Side-chain choices in a minibinder against Protein yippee-like

The target is Protein yippee-like from asterids, and the sequence used here may be a single domain of it. Its binding site spans several strands and their neighboring loops, mixing aromatic and aliphatic side chains with charged ones.

Target sequence: MDEFDQTPDVHFFLCRECRTHIALTQELLFTVLEYDLGIFRNTVNMDVEGDPRRHRIFDMRTAADASCTQCSRLLGCKLVVVPDETMFVQVGRFILDLRRLLLWDGSQILYAHTHSPVED

The binder has 64 residues and meets the target mainly through two helices. Its starting sequence is: VIRTGRRYTRATIRAARRLARNLERAIRRENRRAGGGPIHHTDRQILNDALFALAIAEYLERRR

The two are predicted to dock like this:
Amino acid sequence: MDEFDQTPDVHFFLCRECRTHIALTQELLFTVLEYDLGIFRNTVNMDVEGDPRRHRIFDMRTAADASCTQCSRLLGCKLVVVPDETMFVQVGRFILDLRRLLLWDGSQILYAHTHSPVED
Amino acid sequence: VIRTGRRYTRATIRAARRLARNLERAIRRENRRAGGGPIHHTDRQILNDALFALAIAEYLERRR
């Protein structure tokens, strides 16, 4: 299991359910604000569905479920077939649901989609 | 209307067009962060990406 240092100069997303570390903030390339989606270049501690028969087809594009390795919560998907790549959509990128993530911003843990502090 | 084998509803197309504007802004932001350079995309490509993002959002919502 990969872990980031939880220090002021390292910022990263966590699984909302189990707080497993998921991605450094620098890996977030785009945010789709209306739907709270993040397009990530890379992630850690994710189980990606490996069976092509279980992959989801969206027209000519195909995505694989991507779940937290520790709690198995579905966090989003990985793009596995993209014949028509754009600056936004490229094979190997992750599309994650920010509503299912937390964010360490260097000083506190926030809900990733609202940036509101998590209350203890 | 963009075809992915079938017709889209007017509500879906309106949502995708709103999202396409936000995606274009996001692409411009990322291009500036990456040091600039030519941005090559068509309105059709952006709208298609918006429809794709909407489909992903719906899929994940069903899988809550």
């Amino acid at each position: 299991m990969d872990e980031f240092d939880q220090t002021p100069d390292v910022h990263f997303f966590l699984c909302r359910e189990c707080r497993t570390h998921i991605a450094l903030t620098q890996e977030l390339l785009f945010t789709v604000l209306e739907y709270d989606l993040g397009i990530f270049r890379n992630t850690v501690n994710m189980d990606v569905e490996g069976d092509p028969r279980r992959h989801r087809i969206f027209d000519m594009r195909t995505a694989a479920d991507a779940s937290c390795t520790q709690c198995s919560r579905l966090l989003g998907c990985k793009l596995v077939v993209v014949p028509d790549e754009t600056m936004f959509v490229q094979v190997g990128r992750f599309i994650l649901d920010l509503r299912r993530l937390l964010l360490w911003d260097g000083s506190q843990i926030l809900y990733a989609h609202t940036h509101s502090p998590v209350e203890d | 209307v963009i075809r992915t084998g079938r017709r889209y509803t007017r509500a879906t197309i309106r949502a995708a067009r709103r999202l396409a504007r936000n995606l274009e802004r996001a692409i411009r932001r990322e291009n500036r962060r990456a040091g600039g350079g030519p941005i090559h995309h068509t309105d059709r490509q952006i709208l298609n990406d918006a429809l794709f993002a909407l489909a992903i959002a719906e899929y994940l919502e069903r899988r809550r």

Nothing was tested in the laboratory, and every structure and effect on binding is a model's prediction. Each trial makes a variant of the running best and ranks the two, and substitutions are carried forward only when the variant comes out ahead.

Does Arg64→Pro hurt binding? No, predicted binding is essentially unchanged. The binder's last residue only grazes target Arg100, whether it is arginine or proline, so there is probably little to lose here. A salt bridge between binder Arg18 and target Glu34 also disappears without evident cost. The starting design remains the running best.

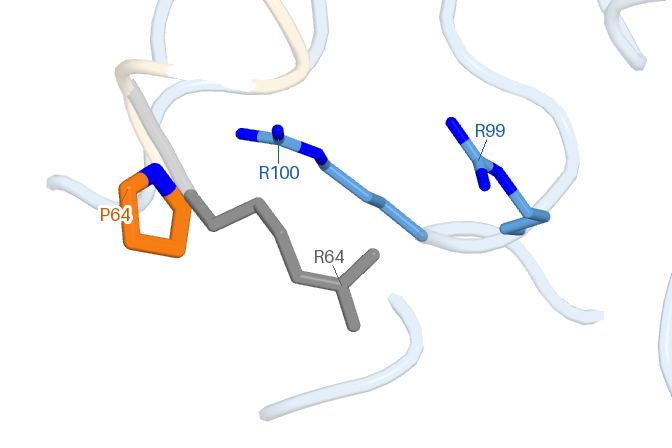
Arg64→Pro beside target Arg99 and Arg100, with the old side chain in gray, the new one in orange and target residues in blue. Only one of the repeated predictions is pictured each time, with dashes for its possible hydrogen bonds; the text counts only contacts that most of the models share.

Is it true that Leu54→Ile would impair recognition of the target? Not true; recognition is predicted to improve. Both side chains lie against target Tyr35 from the binder's second helix. Isoleucine branches closer to the backbone and may fit the aromatic ring better, though the unchanged partner leaves the cause uncertain. Elsewhere, binder His41 gains contact with target Thr86, and binder Arg18 loses its salt bridge. Ile54 is carried forward.

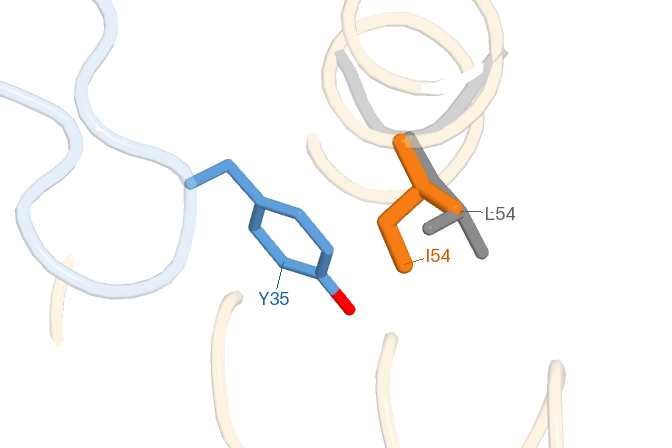
Leu54→Ile with target Tyr35.

Is it correct to say that the Thr4→Val variant outperforms the running best? Incorrect; its computed performance is on par. In the binder's strand, threonine only brushes target Asp59, whereas valine rests on target Phe58 and forms a backbone-to-backbone hydrogen bond with target Ile57. Valine suits strands, but these added contacts bring no clear advantage, and the substitution is set aside.

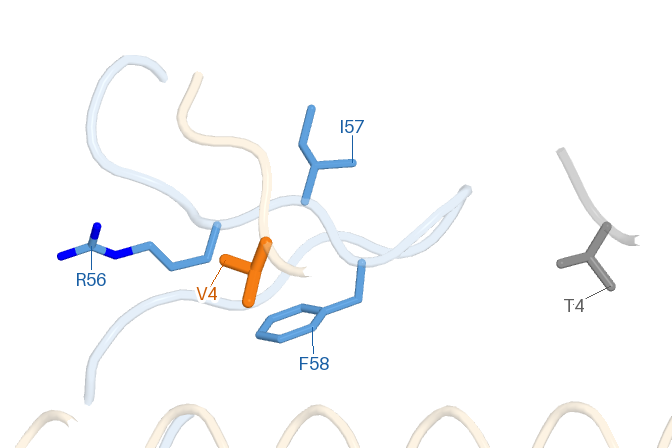
Thr4→Val with target Arg56, Ile57 and Phe58, the old binder overlaid on the new pose.

Do Asp49→Lys and Arg63→Leu together hurt binding? Yes, they hurt predicted binding severely. Both positions lie on the binder's second helix. Asp49 forms a salt bridge with target Arg61 and a hydrogen bond to target Thr86, while lysine merely leans on Thr86. Leucine at 63 keeps contact with target Leu74 but gives up the salt bridge to target Asp65 and a backbone hydrogen bond to target Arg100. A positive charge near Arg61 is a plausible problem, although this trial cannot separate the substitutions. Neither is kept.

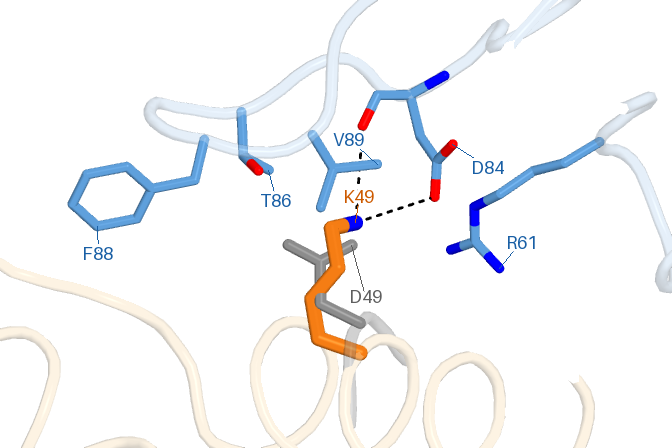
Asp49→Lys with target Arg61, Asp84, Thr86, Phe88 and Val89.

Would Phe52→Leu with Tyr59→Phe impair recognition? Yes, modelled recognition is greatly impaired. On the binder's second helix, Phe52 nestles among target Phe58, Arg61, Leu79, Val89 and Ile95. Binder Tyr59 lies against target Arg56 and Phe58 and hydrogen-bonds to target Asp65. The variant cannot be placed reliably on the target, so its contacts are unknown. Shrinking a hydrophobic side chain, removing the tyrosine hydroxyl, or both could be responsible. The running best stands.

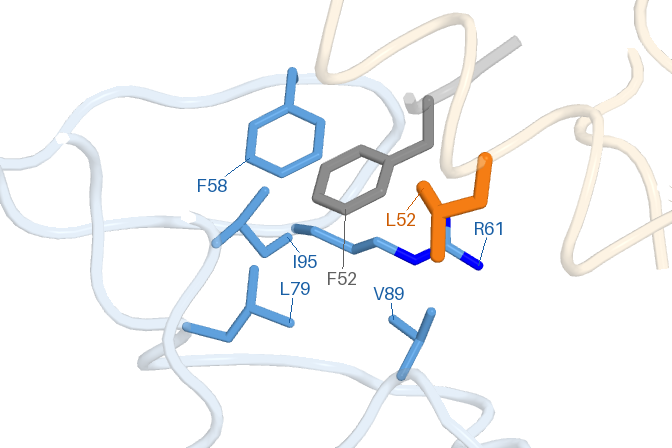
Phe52→Leu with target Phe58, Arg61, Leu79, Val89 and Ile95.

Does the variant with Glu30→Asp and Leu60→Arg outperform the running best? No, it is predicted to underperform by a wide margin. In the binder's first helix, the shorter Asp30 loses glutamate's packing against target Phe30 and Met87. In the second, Leu60 sits against target Leu74 and Gly76, while arginine turns to target Asp97 for a salt bridge and hydrogen-bonds to the backbone of target Tyr35. It also comes close to the like charge of target Arg99. The new polar contacts apparently do not repay the lost packing, but either substitution could be at fault, and both are dropped.

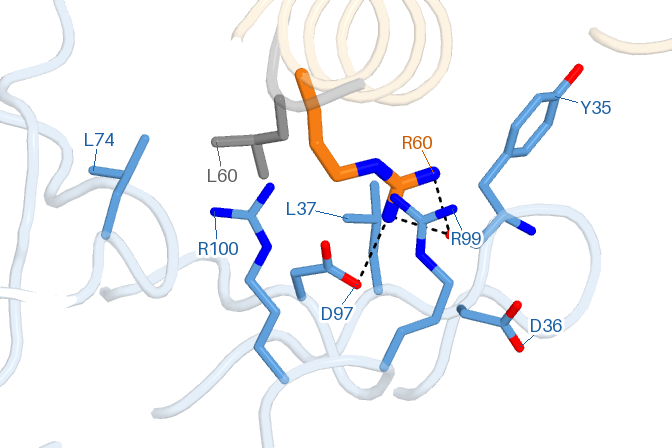
Leu60→Arg with target residues including Tyr35, Leu74, Asp97 and Arg99.

Do His41→Gln and Asp49→Leu hurt binding? No, computed binding stays about the same. In a binder loop, His41 contacts target Thr86 and Met87 and hydrogen-bonds to the Met87 backbone, whereas glutamine hardly reaches either. Binder Leu49 gives up the salt bridge to target Arg61 but still rests on target Thr86 and Val89. Binder Asn48 now hydrogen-bonds to Arg61, which may compensate. The salt bridge seems dispensable in this setting, but the pair is not adopted.

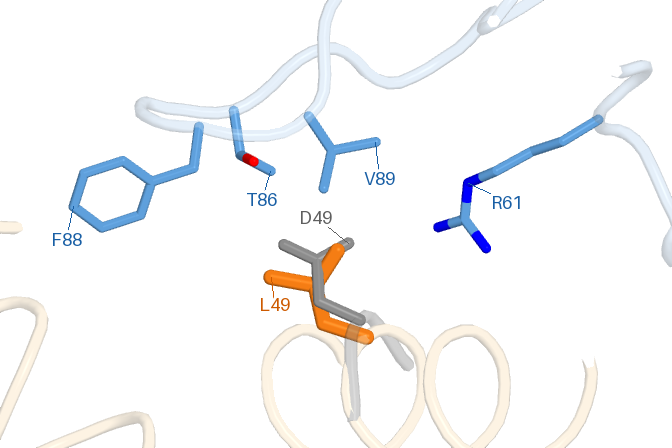
Asp49→Leu with target Arg61, Thr86, Phe88 and Val89.

Is it true that Leu23→Ile with Asp49→Arg would impair recognition? True, and the predicted loss is large. In the running best, binder Leu23 touches target Phe88 from the first helix, and binder Asp49 pairs with target Arg61. The variant has no trustworthy bound arrangement to compare. Both variants with a positive residue at 49 fare badly while the one with leucine holds level, which suggests repulsion from Arg61, though each carries a second substitution. Neither change is kept.

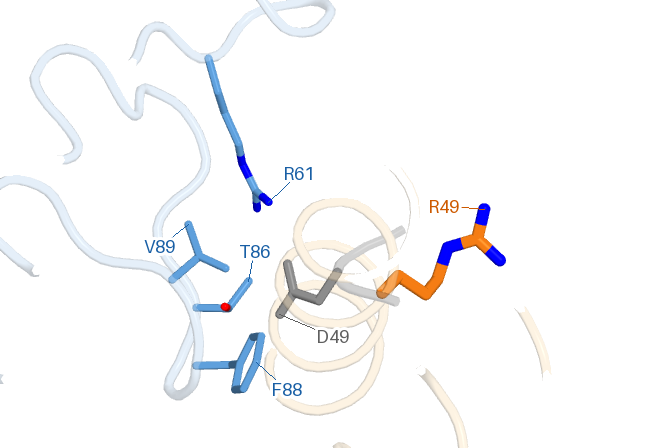
Asp49→Arg with target Arg61, Thr86, Phe88 and Val89, the variant overlaid on the earlier design's pose.

Is it correct that the Leu23→Arg variant outperforms the running best? Incorrect; it underperforms in the prediction. Arginine trades leucine's contact with target Phe88 for a hydrogen bond to the backbone of target Thr31. A nonpolar side chain probably suits this aromatic neighborhood better than a charged one, which is costly to withdraw from water. The binder keeps Leu23.

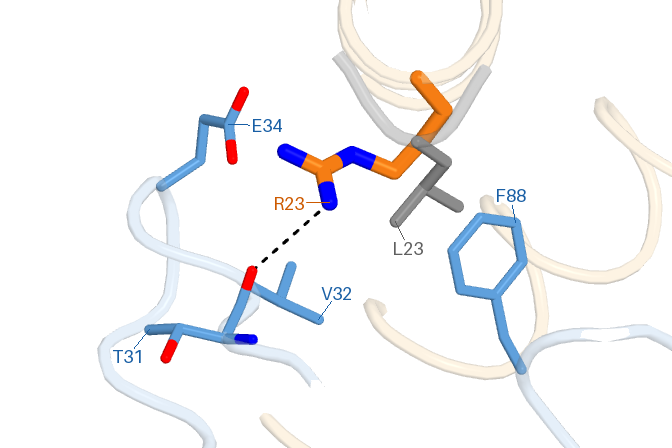
Leu23→Arg with target Thr31, Val32, Glu34 and Phe88.

Does Asn22→Gln hurt binding? No, it is predicted to help. On the binder's first helix, asparagine hydrogen-bonds to target Glu34, while the longer glutamine only skims target Phe30. The benefit may therefore be indirect. Binder Arg18 regains its salt bridge with Glu34, and binder Leu23 and Ile39 settle against target Phe30 and Met87 respectively, although binder Leu19 leaves target Tyr35. Gln22 joins Ile54 in the running best.

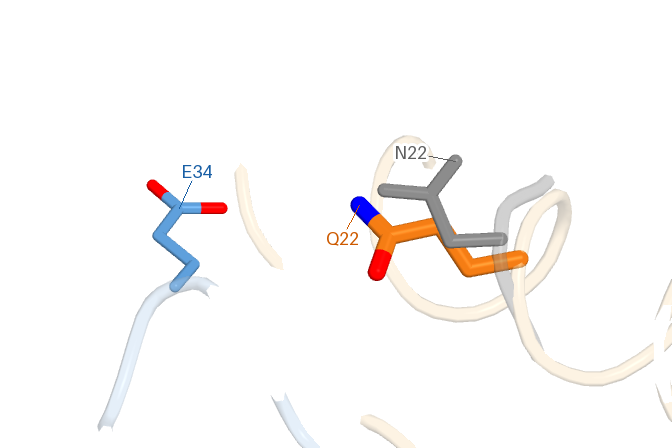
Asn22→Gln with target Glu34.

Would Glu61→Asp impair recognition? No, modelled recognition stays steady. Near the end of the binder's second helix, glutamate makes only glancing contact with target Arg100, and aspartate is similarly loose beside target Arg99 and Arg100. Both offer a negative charge to this positive patch, which may be why length matters little. Glu61 stays.

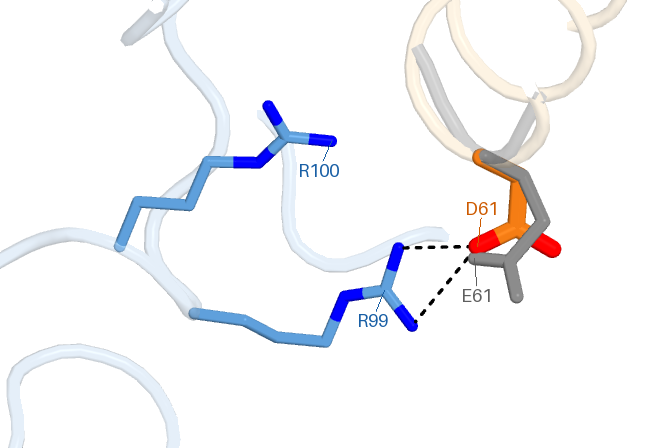
Glu61→Asp with target Arg99 and Arg100.

Does the variant with Thr4→Val and Ala53→Leu outperform the running best? Yes, it is predicted to bind better. Alanine at 53, on the binder's second helix, scarcely reaches target Val32 and Leu37, whereas leucine extends to target Ile39 and Ile95. Binder Ile46 also gains contact with target Thr86, while binder Leu23 leaves target Phe88. Binder position 4 has no steady contact before or after, and Thr4→Val alone made no clear difference earlier. The likelier cause is thus Leu53 filling spare hydrophobic space. Both substitutions are carried forward.

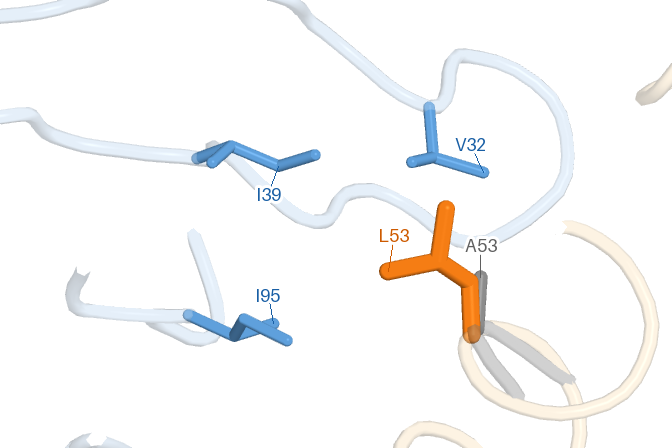
Ala53→Leu with target Val32, Ile39 and Ile95.

Does Phe52→Leu on its own hurt binding? No, predicted binding is essentially unchanged. Leucine keeps contact with target Phe58 and Arg61 but no longer reaches target Leu79, Val89 or Ile95. This shifts suspicion for the earlier paired loss toward Tyr59→Phe or the combination. The comparison is imperfect, however, because the binder now has Leu53 next door, which may cushion the change. Phe52 is retained.

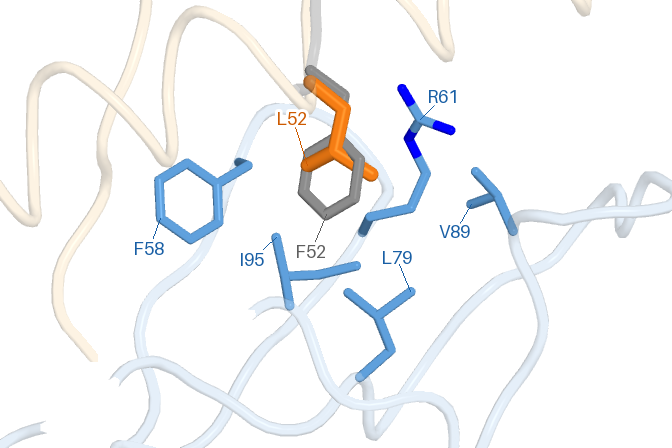
Phe52→Leu among target Phe58, Arg61, Leu79, Val89 and Ile95.

Is it true that Ile56→Val would impair recognition? Not true; recognition is expected to hold steady. One carbon smaller, valine on the binder's second helix loses touch with target Cys77 but still meets target Phe58 and Ile95. That remaining hydrophobic contact appears sufficient. The running best keeps Ile56.

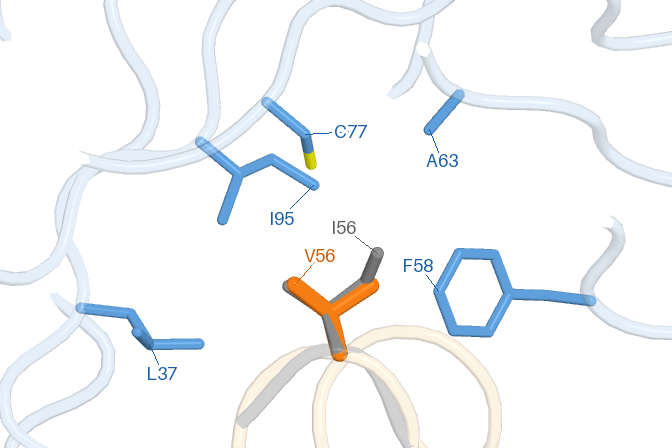
Ile56→Val with target residues including Phe58, Cys77 and Ile95.

Is it correct to say that the Arg6→Ala variant outperforms the running best? Incorrect; the two are computed to be on par. This binder loop arginine only brushes target Asp59, and alanine has no lasting contact, so the opposite charges probably contribute little. The substitution is not taken up.

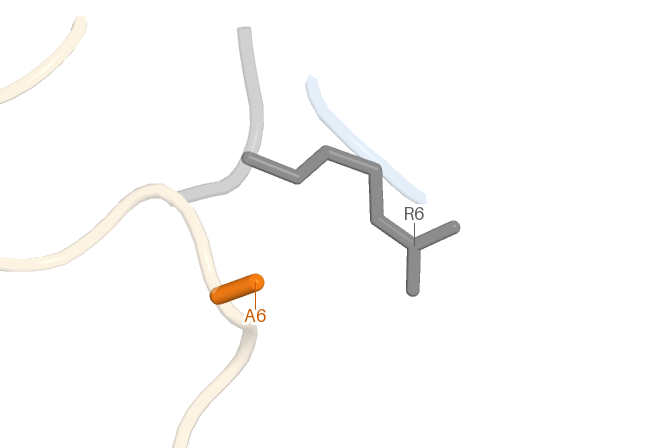
Arg6→Ala, with the old binder overlaid on the new pose and no target residue near enough to draw.

Does Arg63→Asn hurt binding? No, modelled binding is much the same. Arginine's salt bridge to target Asp65 and its contact with target Leu74 give way to a backbone hydrogen bond with target Arg100. This bridge, too, seems replaceable, so its loss alone is unlikely to explain the earlier result for Asp49→Lys with Arg63→Leu. The binder keeps Arg63.

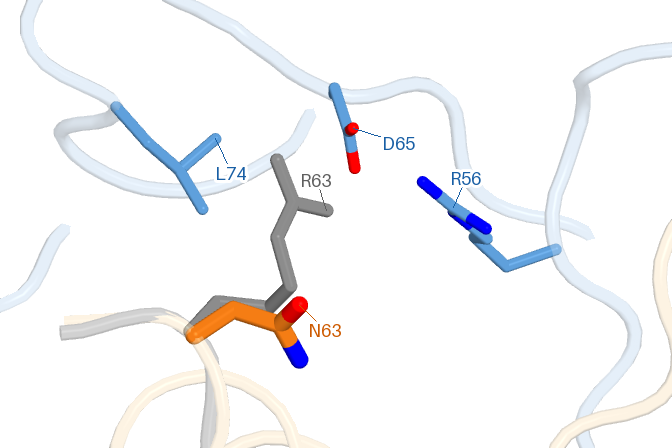
Arg63→Asn with target Arg56, Asp65 and Leu74.

Would Ile2→Tyr impair recognition? No, predicted recognition stays level. In the binder's strand, isoleucine makes marginal contact with target Ile57, and tyrosine finds no steady partner. A larger ring presumably adds nothing without a surface to rest on. The running best is unchanged.

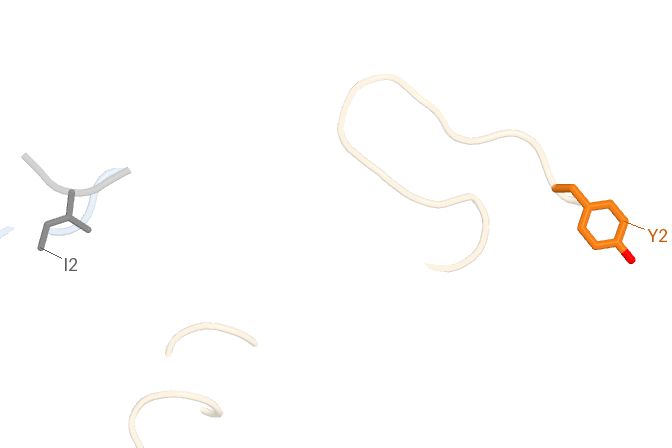
Ile2→Tyr, with the old binder overlaid on the new pose and no target residue close enough to show.

The overall best design carries Thr4→Val, Asn22→Gln, Ala53→Leu and Leu54→Ile. It is predicted to bind far better than the start, and its interface is modelled with confidence.

Final sequence: VIRVGRRYTRATIRAARRLARQLERAIRRENRRAGGGPIHHTDRQILNDALFLIAIAEYLERRR

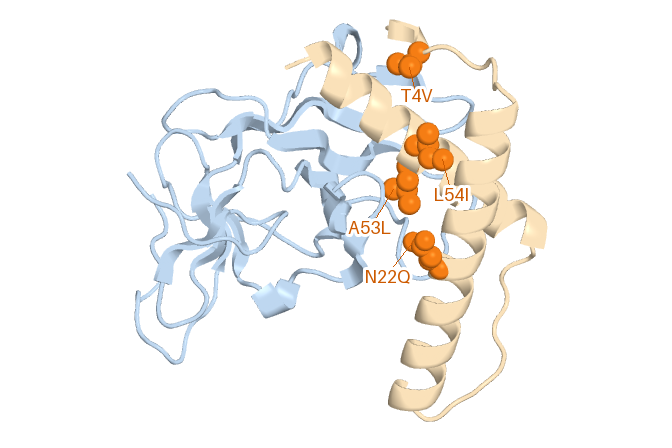
The whole final complex, with the target in pale blue, the binder in pale orange and the side chains that differ from the start as orange spheres.

The predictions favor a binder whose second helix lays a hydrophobic face across the target's strands. Binder positions 52, 53 and 56 together cover target Ile39, Phe58 and Ile95. Leucine appears preferable to alanine at 53, and with it in place, either leucine at 52 or valine at 56 is tolerated. Isoleucine is favored over leucine at 54, against target Tyr35. On the first helix, the predictions prefer glutamine to asparagine at 22, and leucine to arginine at 23, near target Phe30 and Phe88.

Around this core, they favor an acidic or uncharged side chain at binder position 49 and argue against lysine or arginine there, near target Arg61. Keeping the binder's Glu30, Tyr59 and Leu60 is also prudent, although the evidence for all four positions comes from paired substitutions. Binder positions 2, 4, 6, 61, 63 and 64 each accept a single substitution with little predicted effect. Above all, the predictions warn against trading nonpolar packing for a positive charge, even when that charge finds a polar partner.